# Interface substitutions in a minibinder against a cysteine desulfurase

The starting design was an 81-residue minibinder that sat against strands and loops of a Lapidilactobacillus cysteine desulfurase.

Target sequence: MAKDEVKVLGDERVFKISSKIKKYALLDVGFVKSNRGRFQLERPLNGETPYGASYKLKVTIGEDLDTLKMAVTDPSGLKAVNIFKDEKNVSVVEQFNFQIENLVERDILVVAPA

Starting design: NNLFETREERIERVDRELEERLEELAEQLREYREQGDEEKMEEVLDEFYEYIKEKVKESGSEEFKFEFGIEAYSIMQEILN

Here is the predicted structure of the unmutated complex.
Amino acid sequence: MAKDEVKVLGDERVFKISSKIKKYALLDVGFVKSNRGRFQLERPLNGETPYGASYKLKVTIGEDLDTLKMAVTDPSGLKAVNIFKDEKNVSVVEQFNFQIENLVERDILVVAPA
Amino acid sequence: NNLFETREERIERVDRELEERLEELAEQLREYREQGDEEKMEEVLDEFYEYIKEKVKESGSEEFKFEFGIEAYSIMQEILN
């Protein structure tokens, strides 16, 4: 898979960096630049988990705006989870889709045909 | 090496240690994938996550959770596909 593309566990869609992407848009949306120069976004996906804490959407875009990584994790922020396989996660999936649509509207991501 | 190190030097050392362990993880995942042993793949990935937590405590930098957690997942997905 190209370095500017990613799939999320359990999601058939391919997400890609928008050709319109700008650094100022990343910062406006809430990305923070790491010590290694990567742009990082972490957003809670508001829904109930078995432990009362939220799943996390994590997005990393490389310093040169050419590398995309993305995952939905457990509340610790480390372990990727498949939010799509459990019908109890409908609200979490809706929040995930809302976050993706927001990033698309802000010219950060596109949903590539798969 | 137990020389005095600055906070910046500690972060750089921990970064290198995490990179080395990530390379080892990638080799382990490939080996267990060839064996069809998904349970072992999950075990070694979980062990790497615990290693990240230890290095976050040692370094004082939470950024390693973000940096290396998503990298490890990305590697596992590439191997599975």

Binder helix 2 met a target loop, with Tyr49, Ile52 and Lys53 gathered around target Leu78 and Asp46 paired with target Lys79. Helix 3 crossed the strands, its glutamates reaching target Asn35, Arg38 and Lys69 and its Tyr73 resting on target Ala71 and Ala80. All structures and outcomes here were computed and remain unverified by experiment.

## Helix 2 and the target's Leu78 loop

D46Y+Y49I lowered the predicted affinity of the starting design. Binder Tyr46 could not replace the salt bridge to target Lys79, and Ile49 touched Leu78 but no longer reached Lys79. Losing both contacts with that lysine probably mattered, although neither substitution was tested alone.

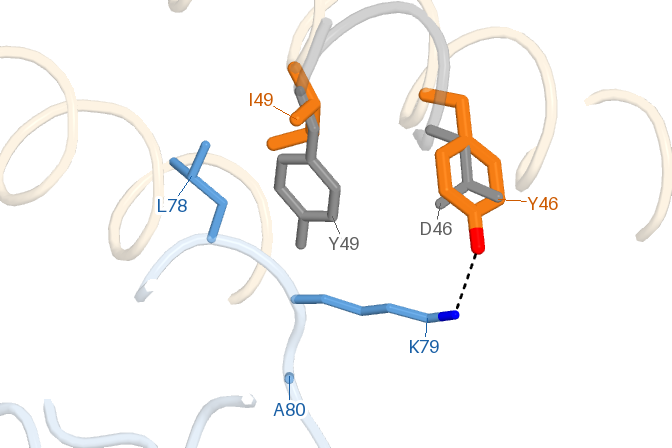
D46Y+Y49I beside target Leu78, Lys79 and Ala80, with old side chains in gray, new ones in orange and target residues in blue. These views use one predicted model apiece and draw its polar contacts as dashes; some don't hold up in repeat predictions, and the text doesn't count them.

For the Y49N+K53G mutant, binding was expected to decrease relative to the starting design. Both original side chains had leaned on target Leu78, and the mutant could not be placed reliably. Smaller residues may have uncovered the leucine, and glycine also tends to destabilize helices.

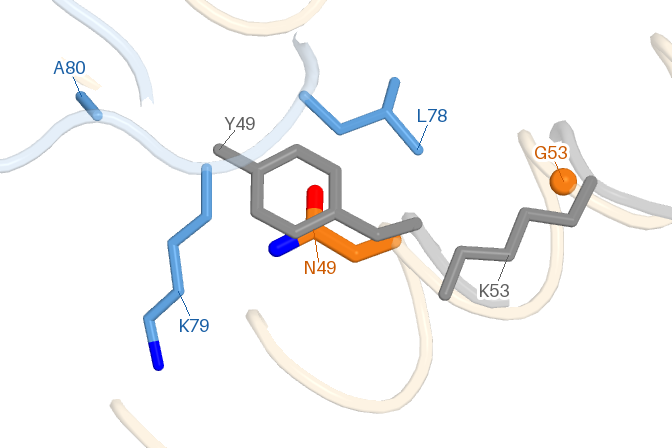
Y49N+K53G overlaid on the starting pose, near target Leu78, Lys79 and Ala80.

Once K53L+F68Y was introduced, the binder was predicted to bind about as before. Binder Leu53 covered target Leu78 as the lysine had, suggesting that a hydrocarbon chain sufficed, while Tyr68 only grazed target Arg36. The pair was not carried forward.

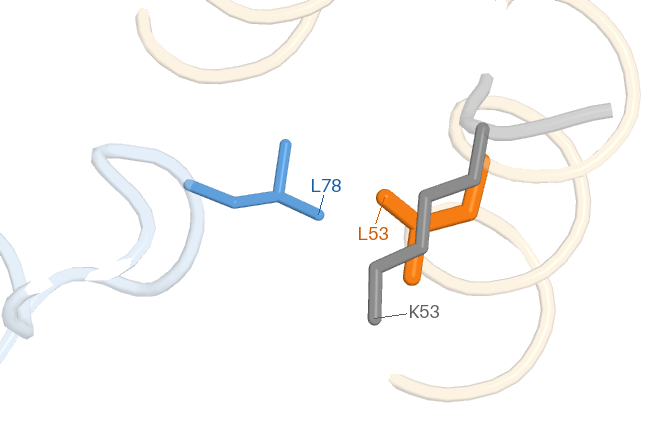
K53L beside target Leu78.

With K53W+Q77E in place, modelled binding was far weaker than for the starting design. Binder Lys53 had rested on target Leu78, and Gln77 had brushed target Leu9. Added bulk or negative charge could have interfered, but no dependable complex emerged to distinguish them.

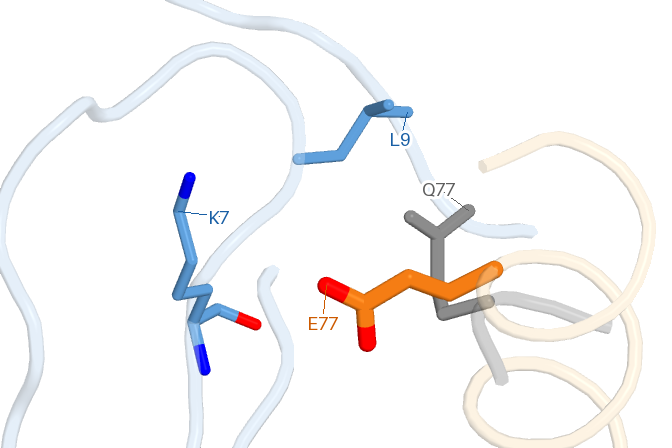
Q77E near target Lys7 and Leu9.

## Helix 3 and the surface around target Ala71

Engineering Y73N into the starting design made it a tighter predicted partner. Binder Asn73 kept the tyrosine's contacts with target Ala71 and Ala80 and added a hydrogen bond to the Ala80 backbone. Binder Phe66 also reached target Glu42, and Ile70 reached target Lys58, suggesting that the smaller residue let the helix settle closer. This mutant became the best design so far.

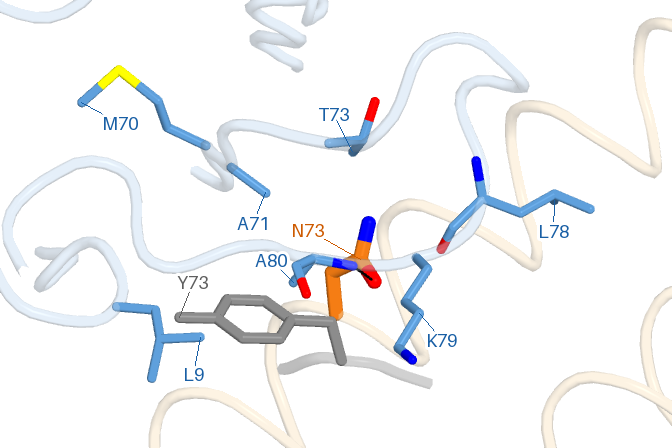
Y73N among target Ala71, Leu78, Lys79 and Ala80.

Relative to the Y73N design, I52H+N73S gave a poorer predicted binder. Binder His52 retained little of the isoleucine's packing against target Leu78. Ser73 hydrogen-bonded to the backbone of target Leu78 instead of Ala80 and lost Ala71. New salt bridges elsewhere apparently did not offset the thinner packing and the loss of binder Asp46's salt bridge.

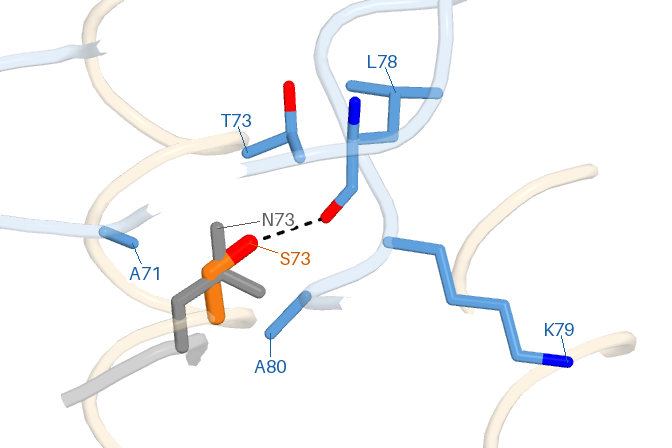
N73S near target Ala71, Leu78 and Ala80.

The computed effect of F66Q+Q77E was to lower affinity compared with the Y73N design. Binder Phe66 had spread over target Gln40, Glu42 and Lys58, whereas Gln66 merely skimmed Gln40. Glu77 lost the glutamine's hydrogen bonds to the backbones of target Lys7, Leu9 and Met70, plausibly because a carboxylate cannot donate to carbonyls. Either loss could have contributed.

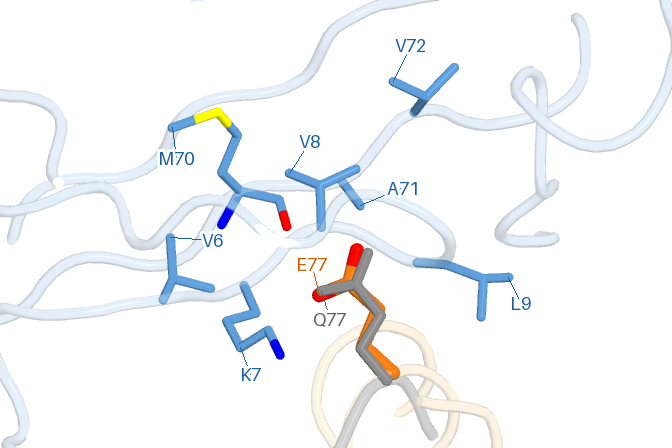
Q77E beside target Lys7, Val8, Leu9, Met70 and Ala71.

With I70L+N73Y, binding was expected to fall below that of the best design so far. Binder Leu70 extended the isoleucine's contacts to target Thr60 and Ala71, but Tyr73 gave up the hydrogen bond to target Ala80, and binder Asn81 left target Lys7 and Leu9. The earlier Y73N result made the returning tyrosine the likelier cause.

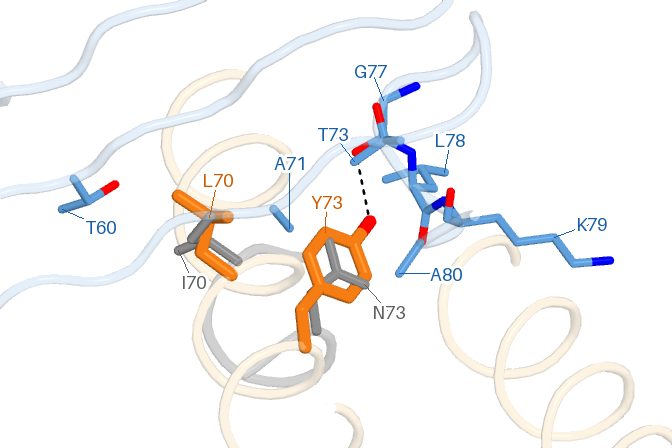
I70L+N73Y near target Thr60, Ala71, Leu78 and Ala80.

## Contacts with target Lys79 and Val6

Once Y49F+S74M was added to the Y73N design, the binder was predicted to hold the target more tightly. Binder Phe49 stayed against target Leu78 and Lys79, shedding the hydrogen bonds that Tyr49 had by then formed with target Asp74 and Ser76. Met74 kept the serine's contact with target Lys69 and also reached Val6. That hydrophobic contact may have helped, but the two effects were not separated. Both substitutions were carried forward.

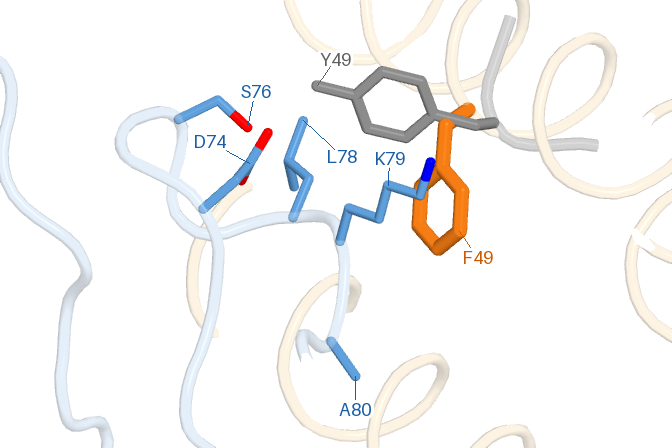
Y49F beside target Asp74, Ser76, Leu78 and Lys79.

With N73Y+M74A in place, predicted binding was far weaker than for the best design so far. The mutant had no trustworthy placement. Tyrosine may have crowded target Ala71 and Ala80, while alanine was presumably too short to span target Val6 and Lys69 as methionine had.

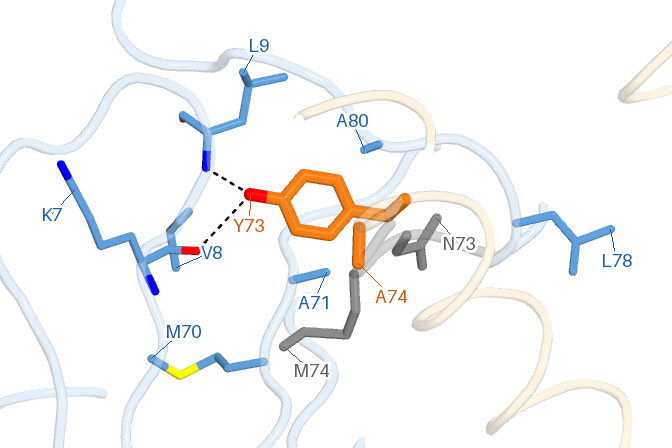
N73Y+M74A near target Leu9, Met70, Ala71 and Ala80.

Building D46Y+N73Y into the best design so far produced a much looser predicted partner. The substitutions removed the charge that paired with target Lys79 and restored a large ring beside target Ala71 and Ala80. Both were plausible liabilities, but the mutant's position was too uncertain to confirm either.

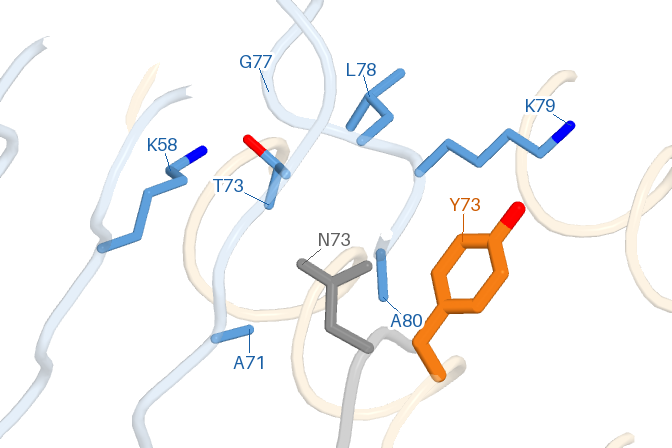
N73Y beside target Ala71, Leu78, Lys79 and Ala80.

Relative to the best design so far, M74L made a far poorer predicted binder. Binder Leu74 still touched target Lys69 but missed Val6, and binder Asn81 lost its hydrogen bond to the target Lys7 backbone. Because the small serine had been tolerated here, lost reach seemed an incomplete explanation; leucine's branched shape may also have fitted badly.

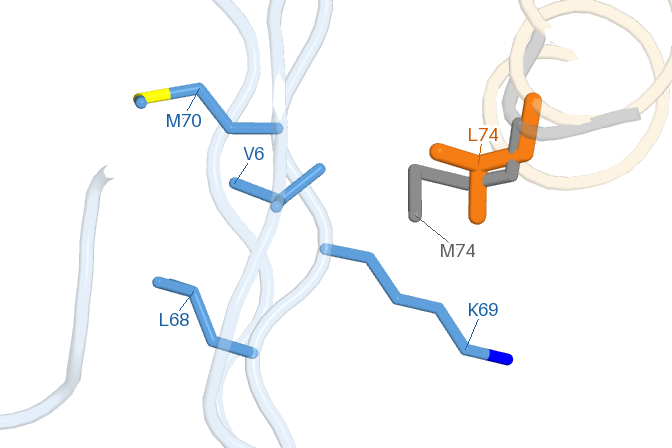
M74L near target Val6 and Lys69.

## The target's strands and flanking loops

V56I+I70L raised predicted affinity over the best design so far. Binder Leu70 kept the isoleucine's contacts with target Lys58, Lys69 and Met70 and added Val59 and Ala71, while Ile56 came just within reach of target Leu78. Binder Glu42 and Glu67 gained salt bridges to target Lys79 and Arg36, respectively, although Glu71 lost its bridge to target Lys69. Leucine's broader packing may have paid off with Asn73 present, though Ile56 could also have contributed. Both substitutions were kept.

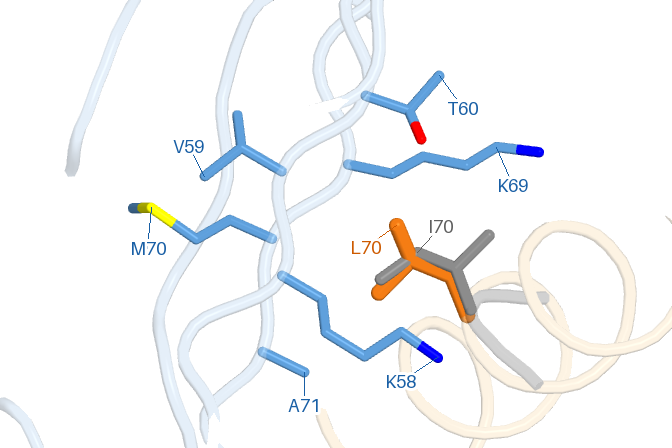
I70L among target Lys58, Val59, Lys69, Met70 and Ala71.

For E63R+F66W, binding was expected to decrease relative to this updated design. Binder Glu63 had hydrogen-bonded to target Asn35, whereas Arg63 lost those bonds and brought a positive charge close to target Arg36. Trp66 touched the same residues as the phenylalanine, but binder Glu67 lost its bonds to target Arg38 and Gln40. Repulsion was a likely factor, possibly compounded by the larger ring.

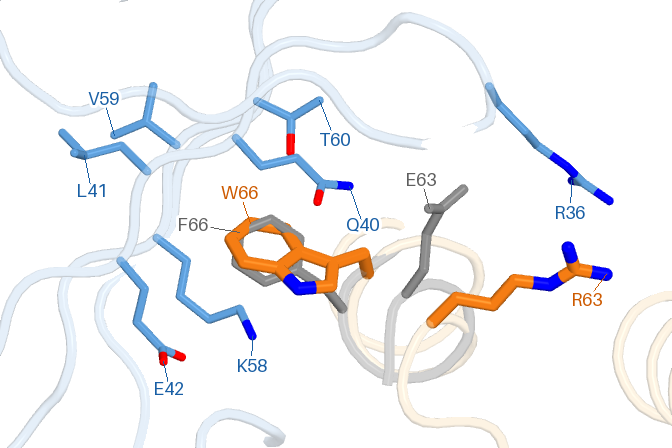
E63R+F66W near target Arg36, Gln40, Glu42 and Lys58.

Once F49W was introduced, the modelled binder bound far more loosely than the best design so far. Binder Trp49 still lay against target Leu78 and Lys79, but binder Glu42 lost its salt bridge, and Phe66 and Asn73 lost some strand packing. The bulkier ring may have shifted the helices, although other contacts formed and the size of the drop was not clearly explained.

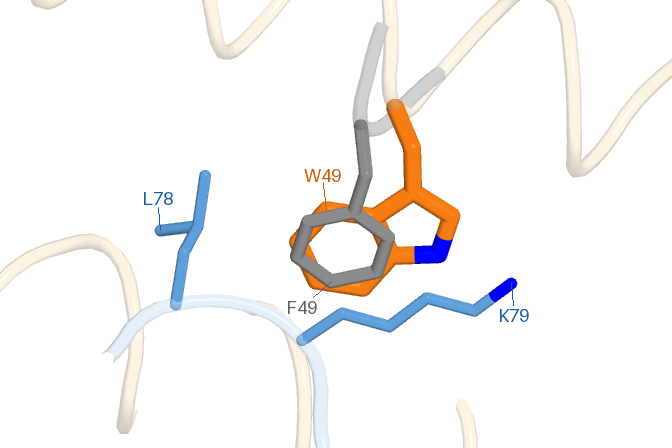
F49W beside target Leu78 and Lys79.

With G69Y in place, computed binding was much weaker than for the best design so far. Binder Tyr69 pressed against target Leu78, which the glycine had scarcely touched, but binder Glu63 and Lys65 lost their hydrogen bonds to target Asn35 and Ser76, respectively. The ring may have wedged this part of helix 3 away from the target.

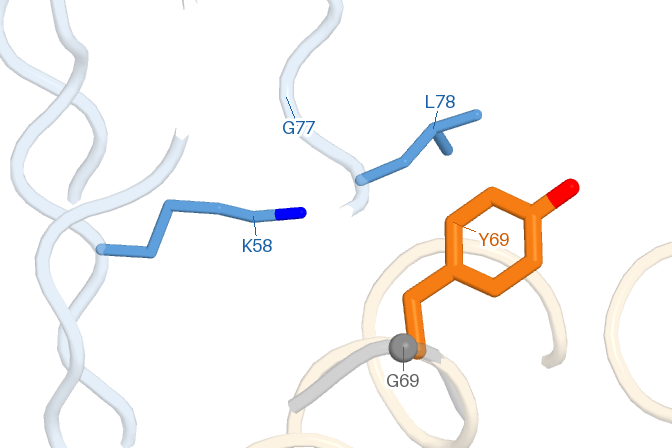
G69Y near target Lys58, Gly77 and Leu78.

## The whole interface

The best design overall carried Y49F+V56I+I70L+Y73N+S74M. It was predicted to bind far better than the starting design, and its interface was modelled with confidence.

Final design: NNLFETREERIERVDRELEERLEELAEQLREYREQGDEEKMEEVLDEFFEYIKEKIKESGSEEFKFEFGLEANMIMQEILN

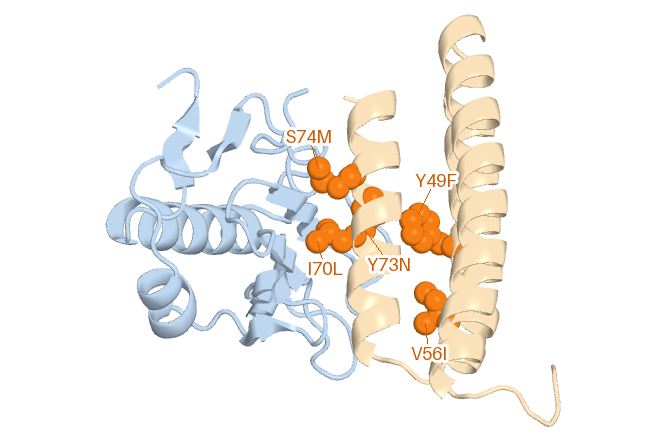
The final complex, with the target in pale blue, the binder in pale orange and side chains that differ from the start as orange spheres.

The predictions favored hydrophobic side chains of a particular size and shape: binder Phe49 on target Leu78 and Lys79, Phe66 and Leu70 across the strands, and flexible Met74 reaching target Val6. They also favored amides that could bond to the target backbone, with binder Asn73 near target Ala80, and Gln77 and Asn81 along the target's Lys7 to Gly10 stretch. Acidic residues suited the edges, where binder Glu42 and Asp46 faced target Lys79, and Glu63 and Glu67 faced target Asn35, Arg36 and Arg38.

The predictions argued most directly against tryptophan at binder position 49, tyrosine at 69 or 73, and leucine at 74. On the weaker evidence of paired substitutions, they also disfavored removing the acid at 46, reversing the charge at 63, losing the ring at 49 or 66, and replacing the amide at 77 with a carboxylate.